Side-chain requirements of a minibinder against a predicted thioesterase

The site examined here, on a predicted thioesterase from Ignavigranum ruoffiae, posed a problem of mixed chemistry. It combined nonpolar side chains, a strand with accessible backbone groups, and a scattering of charged and amide residues, so a binder had to cover greasy surface without leaving polar groups unpartnered. All structures and binding outcomes described here were computed, and none was measured.

Target sequence: MEKTFIVKKEHGADQIGSGMLAVLSTPTLLAFMEQVAQEEGQTHCQPGESTVGIEVQLNHLKATKIGQEVHIQAQLVEQNKRILTYDIQAWEGEEKIGQAQHKRAIINVESFLAKL

Starting design, a 71-residue minibinder: MKELSELDEDRLEAFAAVYDEALEYLKKNKEKGGDGNNFEFEVDYRGYTFIVIISIFSPYSPSLQIKLVES

Co-folded model of the target and the binder:
Amino acid sequence: MEKTFIVKKEHGADQIGSGMLAVLSTPTLLAFMEQVAQEEGQTHCQPGESTVGIEVQLNHLKATKIGQEVHIQAQLVEQNKRILTYDIQAWEGEEKIGQAQHKRAIINVESFLAKL
Amino acid sequence: MKELSELDEDRLEAFAAVYDEALEYLKKNKEKGGDGNNFEFEVDYRGYTFIVIISIFSPYSPSLQIKLVES
């Protein structure tokens, strides 16, 4: 599953308080990665199911300025019962800007919401 | 240690809820210009106890880990 995101002012580290620079913050890069992994994970769900994140290891390799495009690729590399494991890559053009290993769990939406 | 694939749905849902709480903690507390640090704190959720481990930086490449350990 692949998607492209444009880094906006609200995505900057200086706007969300994670730094002084107008560059893509690490938490926002993670949010982009999770969105793509969620969309891929939904294709493995039955009606009434969805996926929720349960683990991540992210390396943020390069800063990206406001206005640049980020390309996210999320690949399912393992499914063990209800656990989906993703390898997620992030690119600015041909430059790799980040990589993550991410786990999501398939859950029943109604059951999950009832237990909140 | 139990594998994640061996957990019942109720425990997986608890993992997910605590993971979401860790994400909110990260957004609110480390986003404000924090240096690379490890954070470890305990969360009780519906009778389950988790240790949340957040690791944010290396000297050469920023990294972020969110890992939950049931205690």
């Amino acid at each position: 599953m692949e998607k492209t995101f444009i880094v906006k002012k609200e995505h900057g580290a200086d706007q969300i308080g994670s730094g002084m620079l107008a560059v893509l913050s690490t938490p926002t890069l993670l949010a982009f990665m999770e969105q793509v992994a969620q969309e891929e994970g939904q294709t493995h769900c039955q009606p009434g199911e969805s996926t929720v994140g349960i683990e991540v290891q992210l390396n943020h390799l390069k800063a990206t300025k406001i206005g640049q495009e980020v390309h996210i690729q999320a690949q399912l590399v393992e499914q063990n019962k209800r656990i989906l494991t993703y390898d997620i890559q992030a690119w600015e053009g041909e430059e790799k800007i980040g990589q993550a290993q991410h786990k999501r769990a398939i859950i029943n939406v109604e059951s999950f919401l009832a237990k909140l | 240690m139990k594998e994640l694939s061996e957990l019942d749905e109720d425990r997986l849902e608890a993992f997910a809820a605590v993971y979401d709480e860790a994400l909110e903690y990260l957004k609110k507390n480390k986003e404000k210009g924090g240096d690379g640090n490890n954070f470890e704190f305990e969360v009780d959720y519906r009778g389950y106890t988790f240790i949340v481990i957040i690791s944010i930086f290396s000297p050469y490449s920023p990294s972020l880990q969110i890992k939950l350990v049931e205690s």

The starting design laid its first helix across target Val52 to Val56 and Phe112, with acidic side chains reaching target Arg82 and Lys115. Each trial made one change to the baseline, meaning the best design up to that point.

The first trial introduced L12V, which, per the model, probably impaired recognition of the target. Leu12, in the binder's first helix, had rested against target Arg82, Ile83 and Ala105, whereas the variant could not be placed reliably. Valine is shorter and less suited to helices, and either property may have loosened this nonpolar contact.

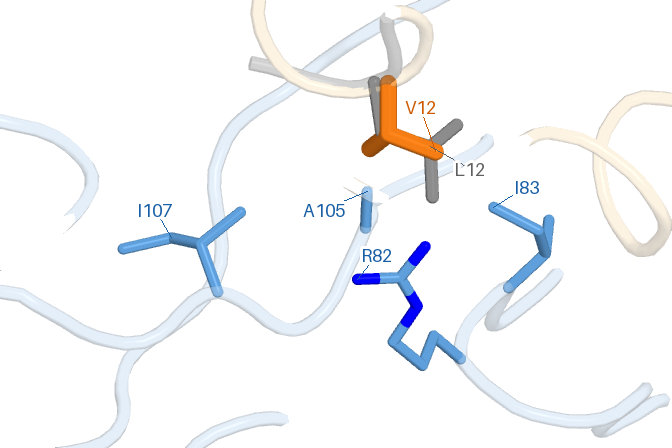
L12V beside target Arg82, Ile83, Ala105 and Ile107, with the old side chain gray, the new one orange and target residues blue. The close-ups each come from a single predicted structure, whose polar contacts are dashed; some don't hold up in repeat predictions, and the text doesn't count them.

For I66D, the binding outlook was strongly negative. Ile66, in the binder's third strand, had made no consistent contact with the target, so no lost interaction accounted for the variant's uncertain placement. Aspartate is charged and a poor strand former, and it may have disturbed the binder's own fold.

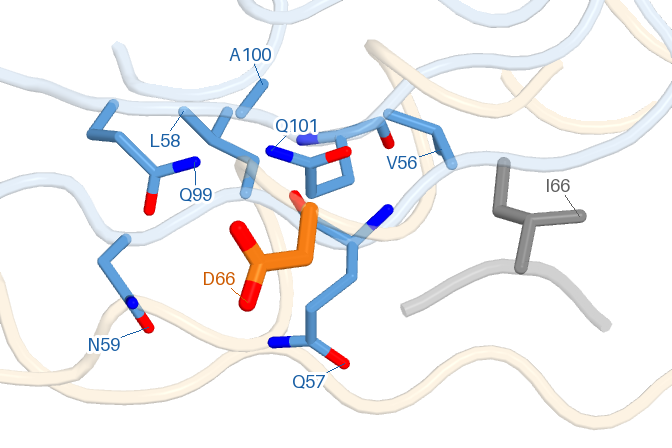
I66D, overlaid on the baseline pose, near target Val56 to Asn59 and Gln99 to Gln101.

Relative to the baseline, S63Y was predicted to weaken the association. Ser63, also in the binder's third strand, had only grazed target Gln57 and Leu58, and the tyrosine variant had no dependable binding geometry. An aromatic ring was perhaps too bulky so close to the target's strand.

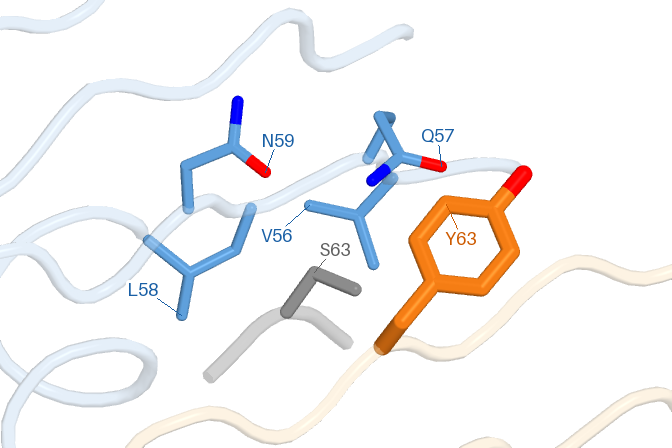
S63Y, overlaid on the baseline pose, beside target Val56 to Asn59.

According to the model, L23K probably left recognition intact. Leu23, in the binder's first helix, had lightly brushed target Leu30 and Glu34, while lysine lay against Glu34 and formed a salt bridge with it. The ion pair brought no net benefit, possibly because it only repaid the cost of stripping water from both charges. Leucine was retained.

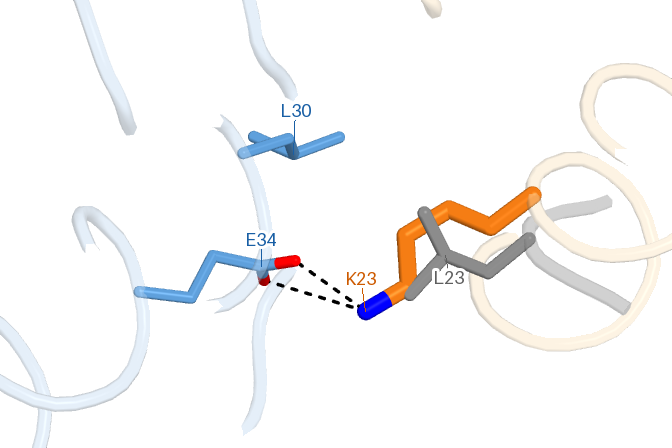
L23K with target Leu30 and Glu34.

The outlook for binding after E31K was likely neutral. Glu31, in a binder loop, had leaned on target Pro27, but lysine found no lasting partner, and elsewhere binder Ser61 gained a hydrogen bond to target Asn59. Tolerance of a charge reversal suggested that this position contributed little, and the change was not kept.

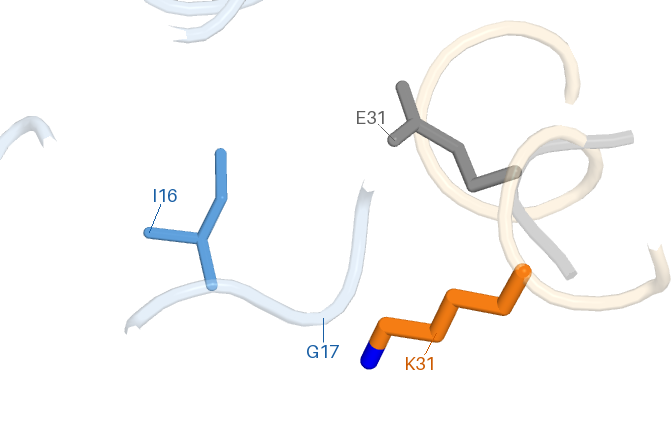
E31K near target Ile16 and Gly17, with the earlier binder overlaid on the new pose.

Compared with the baseline, A16G strengthened the modelled association. Ala16, in the binder's first helix, had pressed against target Val52 and Phe112, whereas glycine made only glancing contact with Val52, Gly53 and Ile54. Losing the methyl group may have let the helix settle differently against the target strand, although the contacts alone did not explain the gain. A16G was carried forward.

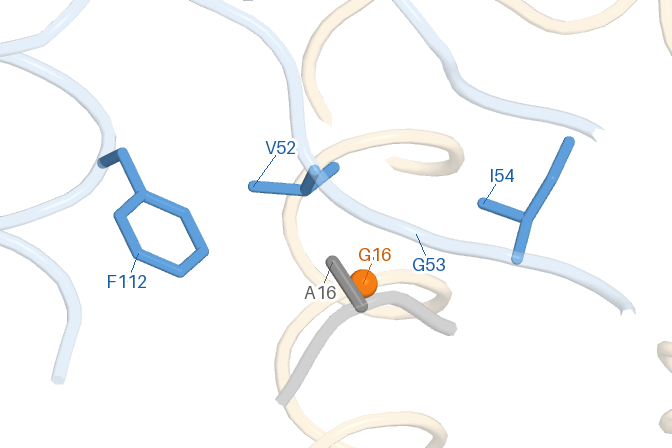
A16G with target Val52, Gly53, Ile54 and Phe112.

The model indicated that L4Q probably impaired recognition severely. Leu4, in the binder's N-terminal loop, had covered target Ile54 and Ile83, and with glutamine no trustworthy complex emerged. A polar amide is a poor partner for two isoleucines, which suggested that this leucine served as a hydrophobic anchor.

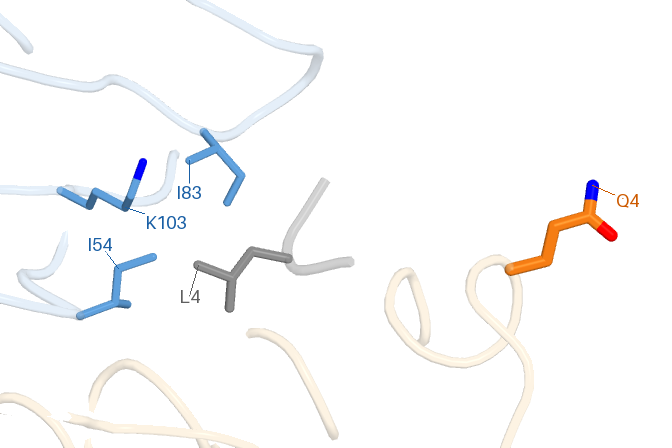
L4Q, overlaid on the baseline pose, with target Ile54, Ile83 and Lys103.

R46A had an essentially neutral binding outlook. Arg46, in a binder loop, had lain against target Lys115, bringing two positive charges close together. Alanine gave up that contact, while neighbouring binder Tyr45 gained a hydrogen bond to the Lys115 backbone. Lost packing, relieved repulsion and the new bond may have roughly cancelled, and arginine stayed.

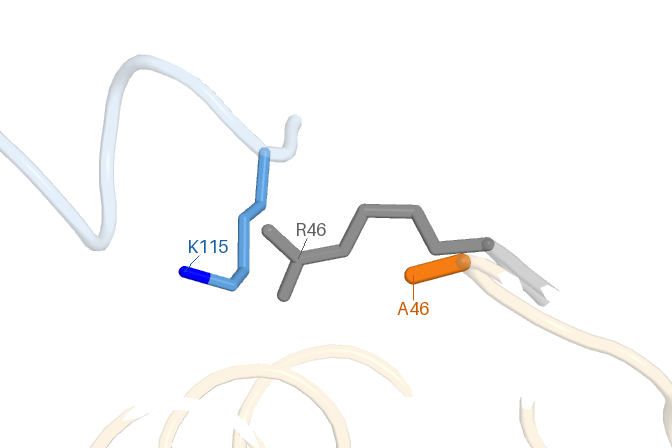
R46A with target Lys115.

Against the baseline, S61A did not appreciably alter the predicted association. Ser61, in the binder's third strand, had hydrogen-bonded to target Asn59, whereas alanine merely skimmed Leu58 and Asn59. The hydrogen bond therefore appeared dispensable, as solvent-accessible ones often are. The baseline kept its serine.

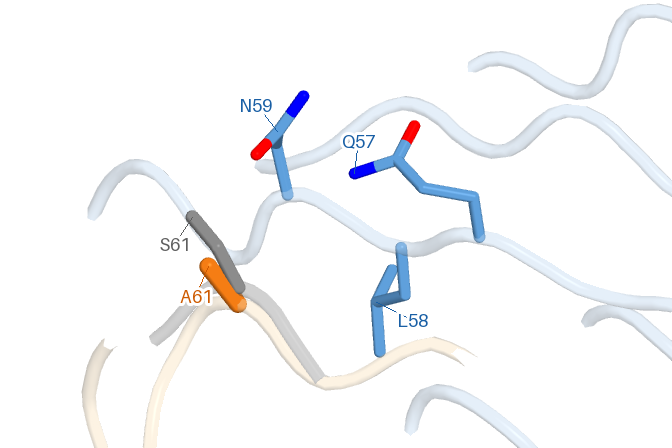
S61A with target Gln57, Leu58 and Asn59.

Per the model, P62F probably enhanced recognition. Pro62, in the same binder strand, had contacted target Thr26 and Leu58 and shared a backbone hydrogen bond with Leu58. Phenylalanine preserved that bond and lay against Leu58 and Leu30, while binder Ser61 gained packing against target Asn59. The ring plausibly covered more nonpolar surface, and phenylalanine also suits a strand better than proline does. P62F joined A16G in the baseline.

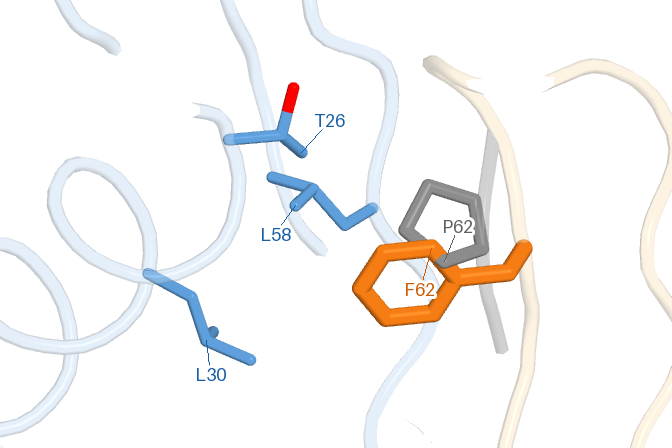
P62F with target Thr26, Leu30 and Leu58.

With E9D, the binding outlook was again little changed. Glu9, in the binder's first helix, had formed a salt bridge with target Arg82 and a hydrogen bond to the backbone of target Asn108. The shorter aspartate kept only the salt bridge, and binder Leu12 lost contact with target Ala105. The charge pair thus seemed to matter more than the reach to Asn108. Glutamate remained in place.

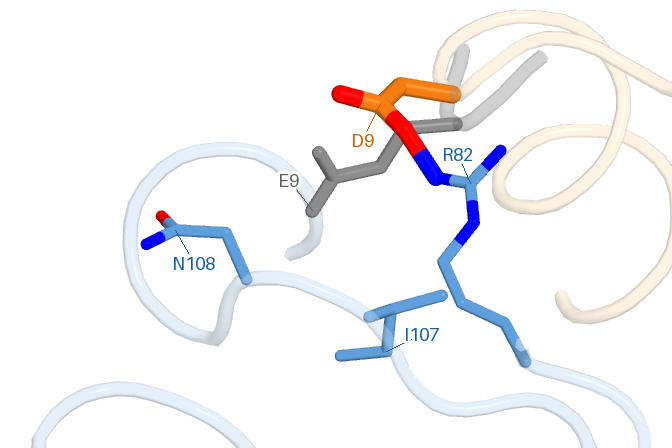
E9D with target Arg82, Ile107 and Asn108.

Relative to the baseline, S61V was predicted to weaken the association greatly. Binder Ser61 had both touched and hydrogen-bonded to target Asn59, and the valine variant could not be docked with any certainty. Because alanine had been tolerated, the missing hydroxyl was an unlikely cause, and crowding by the branched side chain was more plausible.

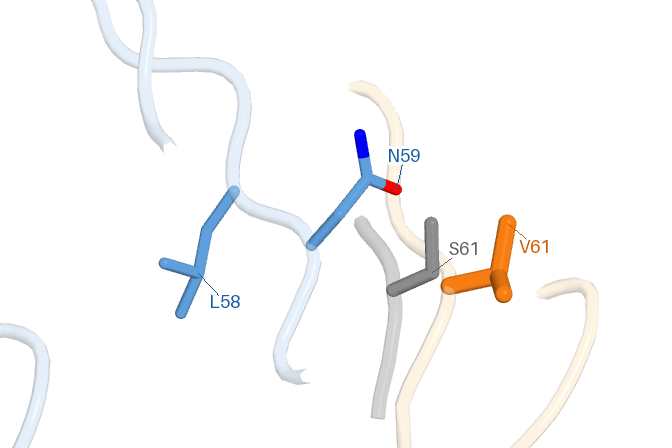
S61V, overlaid on the baseline pose, with target Leu58 and Asn59.

In the model, D20N probably left recognition as it was. Asp20, in the binder's first helix, had been only marginally in contact with target Phe112, and the same held for asparagine. The negative charge apparently did little at this position, and the change was not adopted.

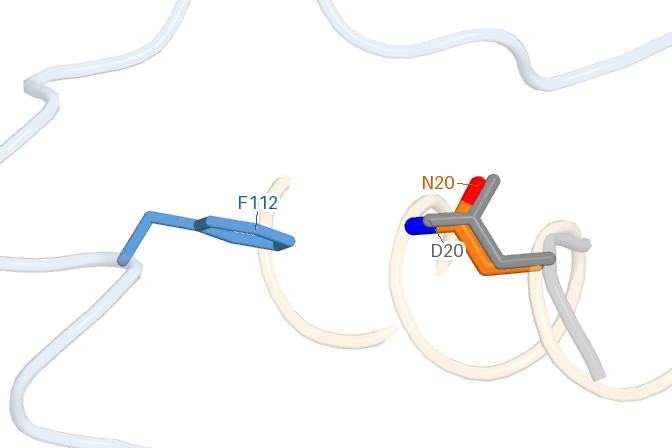
D20N with target Phe112.

The binding outlook for E9F was markedly unfavourable. Phenylalanine could reproduce neither the salt bridge from binder Glu9 to target Arg82 nor its hydrogen bond to the Asn108 backbone, and no reliable arrangement was found. Taken with the tolerance of aspartate, this pointed to a need for an acidic group, although the bulk of the ring may also have contributed.

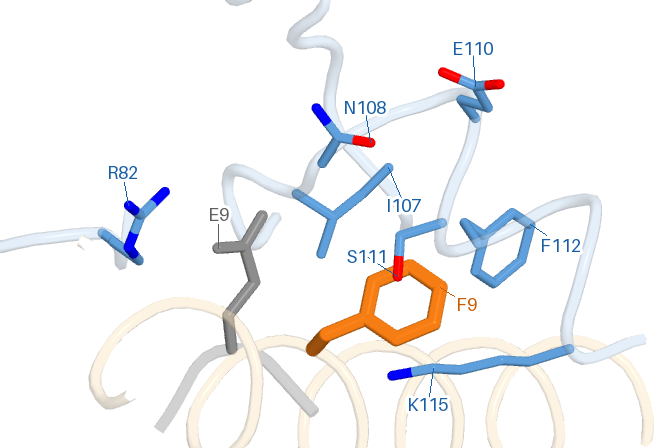
E9F, overlaid on the baseline pose, with target Arg82, Ile107, Asn108 and Glu110 to Phe112.

Set against the baseline, G16H made little difference to the computed association. Where binder Gly16 had only brushed the target, histidine rested on Val52 and Phe112 and hydrogen-bonded to the Gly53 backbone. Other contacts shifted too. Binder Ser5 reached target Lys81, and binder Glu13 gained packing against target Lys115 and a hydrogen bond to the Phe112 backbone. Meanwhile, binder Leu12 left target Ile83, and Glu13 lost its packing with target Ile107 and Ser111.

These gains and losses may have offset one another. Since histidine matched glycine, which had outperformed alanine, small size alone could not explain the preferences at this position. Glycine was retained.

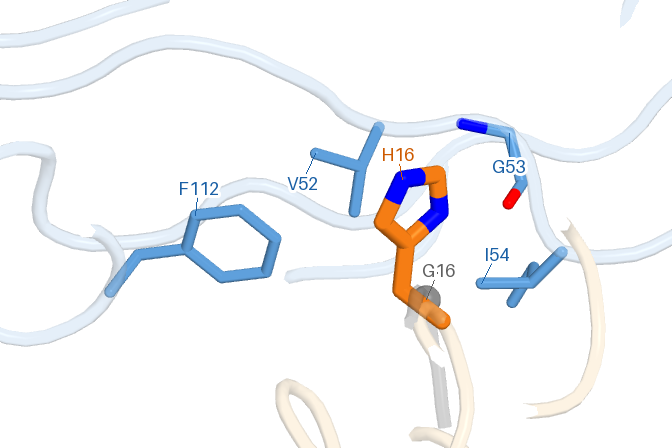
G16H with target Val52, Gly53, Ile54 and Phe112.

By the model's account, S5V probably impaired recognition to a large degree. Ser5, in the binder's N-terminal loop, had sat against target Asn80 and hydrogen-bonded to it, whereas the variant's position on the target was left uncertain. Valine both removed the hydroxyl and added branched bulk, and this trial could not separate the two effects.

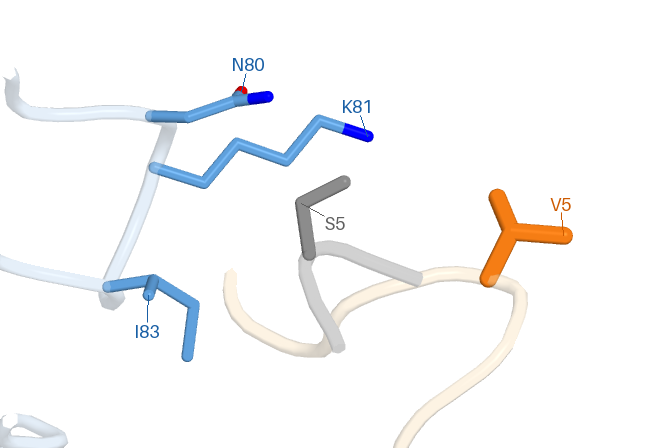
S5V, overlaid on the baseline pose, with target Asn80, Lys81 and Ile83.

S61F carried a strongly negative outlook for binding. Replacing binder Ser61 removed the hydroxyl that had bonded to target Asn59, and no credible complex was obtained. With alanine tolerated and both valine and phenylalanine heavily penalised, the simplest inference was that this position had room only for a small side chain.

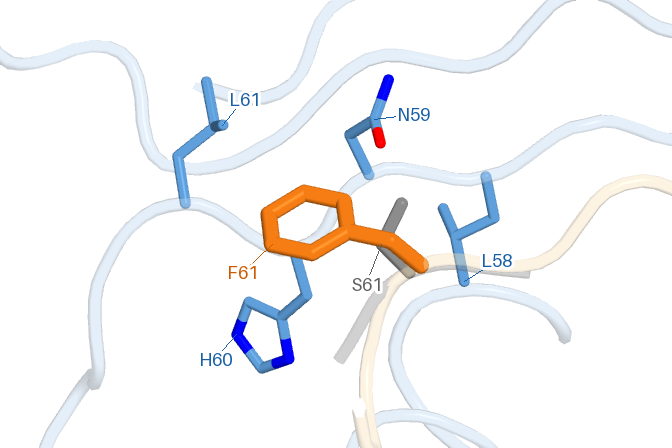
S61F, overlaid on the baseline pose, with target Leu58 to Leu61.

Relative to the baseline, K27M was predicted to strengthen the association substantially. Lys27, in the binder's first helix, had lain against target Pro27, and methionine did likewise. Elsewhere, binder Glu9 gained packing against target Asn108, while binder Ser61 and Phe62 lost their packing with target Asn59 and Leu30, respectively. An uncharged, flexible side chain probably suited the nonpolar proline ring better, although the contacts did not account for the size of the gain. K27M was carried forward.

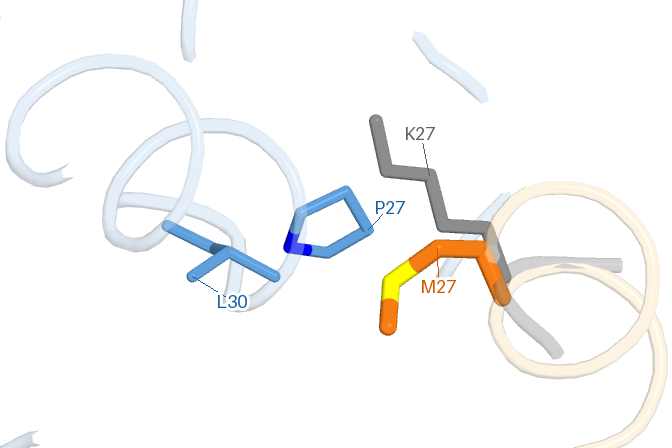
K27M with target Pro27 and Leu30.

Per the model, L23F probably impaired recognition. Binder Leu23 had by then settled against target Leu30. Phenylalanine touched both Leu30 and Val56, and binder Phe62 regained its contact with Leu30, but binder Glu9 lost its packing against target Ile107 and Asn108. Since flexible lysine had been tolerated here, the rigid ring may have displaced the helix at the expense of more distant contacts. Leucine was kept.

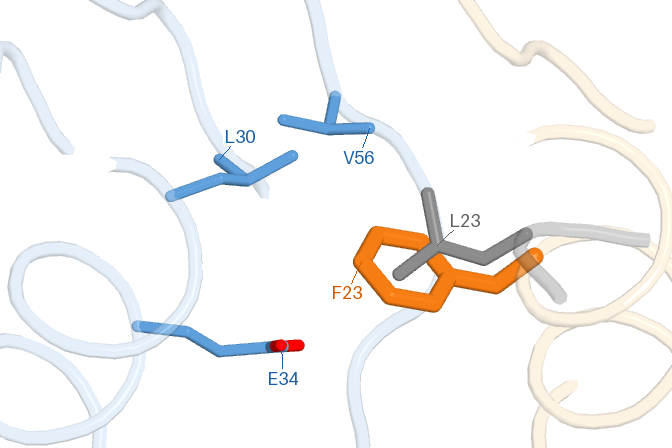
L23F with target Leu30, Glu34 and Val56.

The best design overall was therefore A16G/K27M/P62F, which was predicted to bind far better than the starting design and had a confidently modelled interface.

Final sequence: MKELSELDEDRLEAFGAVYDEALEYLMKNKEKGGDGNNFEFEVDYRGYTFIVIISIFSPYSFSLQIKLVES

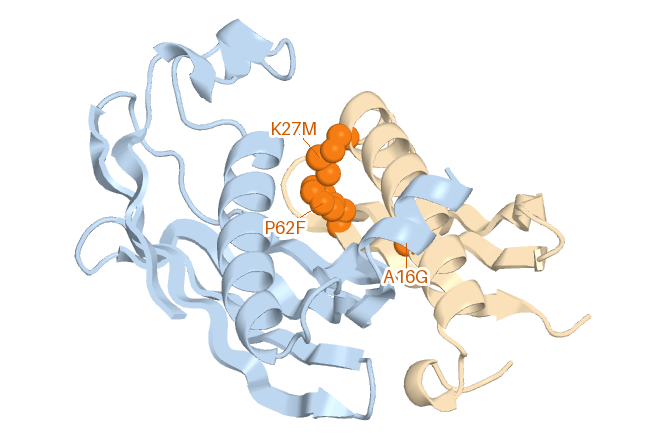
The final complex, with the target pale blue, the binder pale orange and side chains that differ from the start shown as orange spheres.

Taken together, the predictions favoured a binder that met the target's nonpolar patches with well-fitted hydrophobic side chains. These were binder Leu4 against target Ile54 and Ile83, Leu12 against Arg82, Ile83 and Ala105, Met27 against Pro27, and Phe62 against Thr26 and Leu58. The favoured polar partners were an acidic residue at binder position 9 for target Arg82 and serine at position 5 for target Asn80. Glycine or histidine served at binder position 16, and a small side chain at position 61, beside target Asn59.

The final model also paired the backbones of binder Tyr60, Phe62 and Leu64 with those of target His60, Leu58 and Val56. Binder Asp10 and Glu13 formed salt bridges with target Lys115, and binder Phe15 and Tyr19 covered target Ile54, though none of these four was varied.

The predictions disfavoured a polar replacement for binder Leu4, a shorter one for Leu12, valine at positions 5 and 61, aromatic rings at positions 9, 23, 61 and 63, and aspartate in place of Ile66. Changes to charge at binder positions 20, 23, 31 and 46 offered no predicted advantage.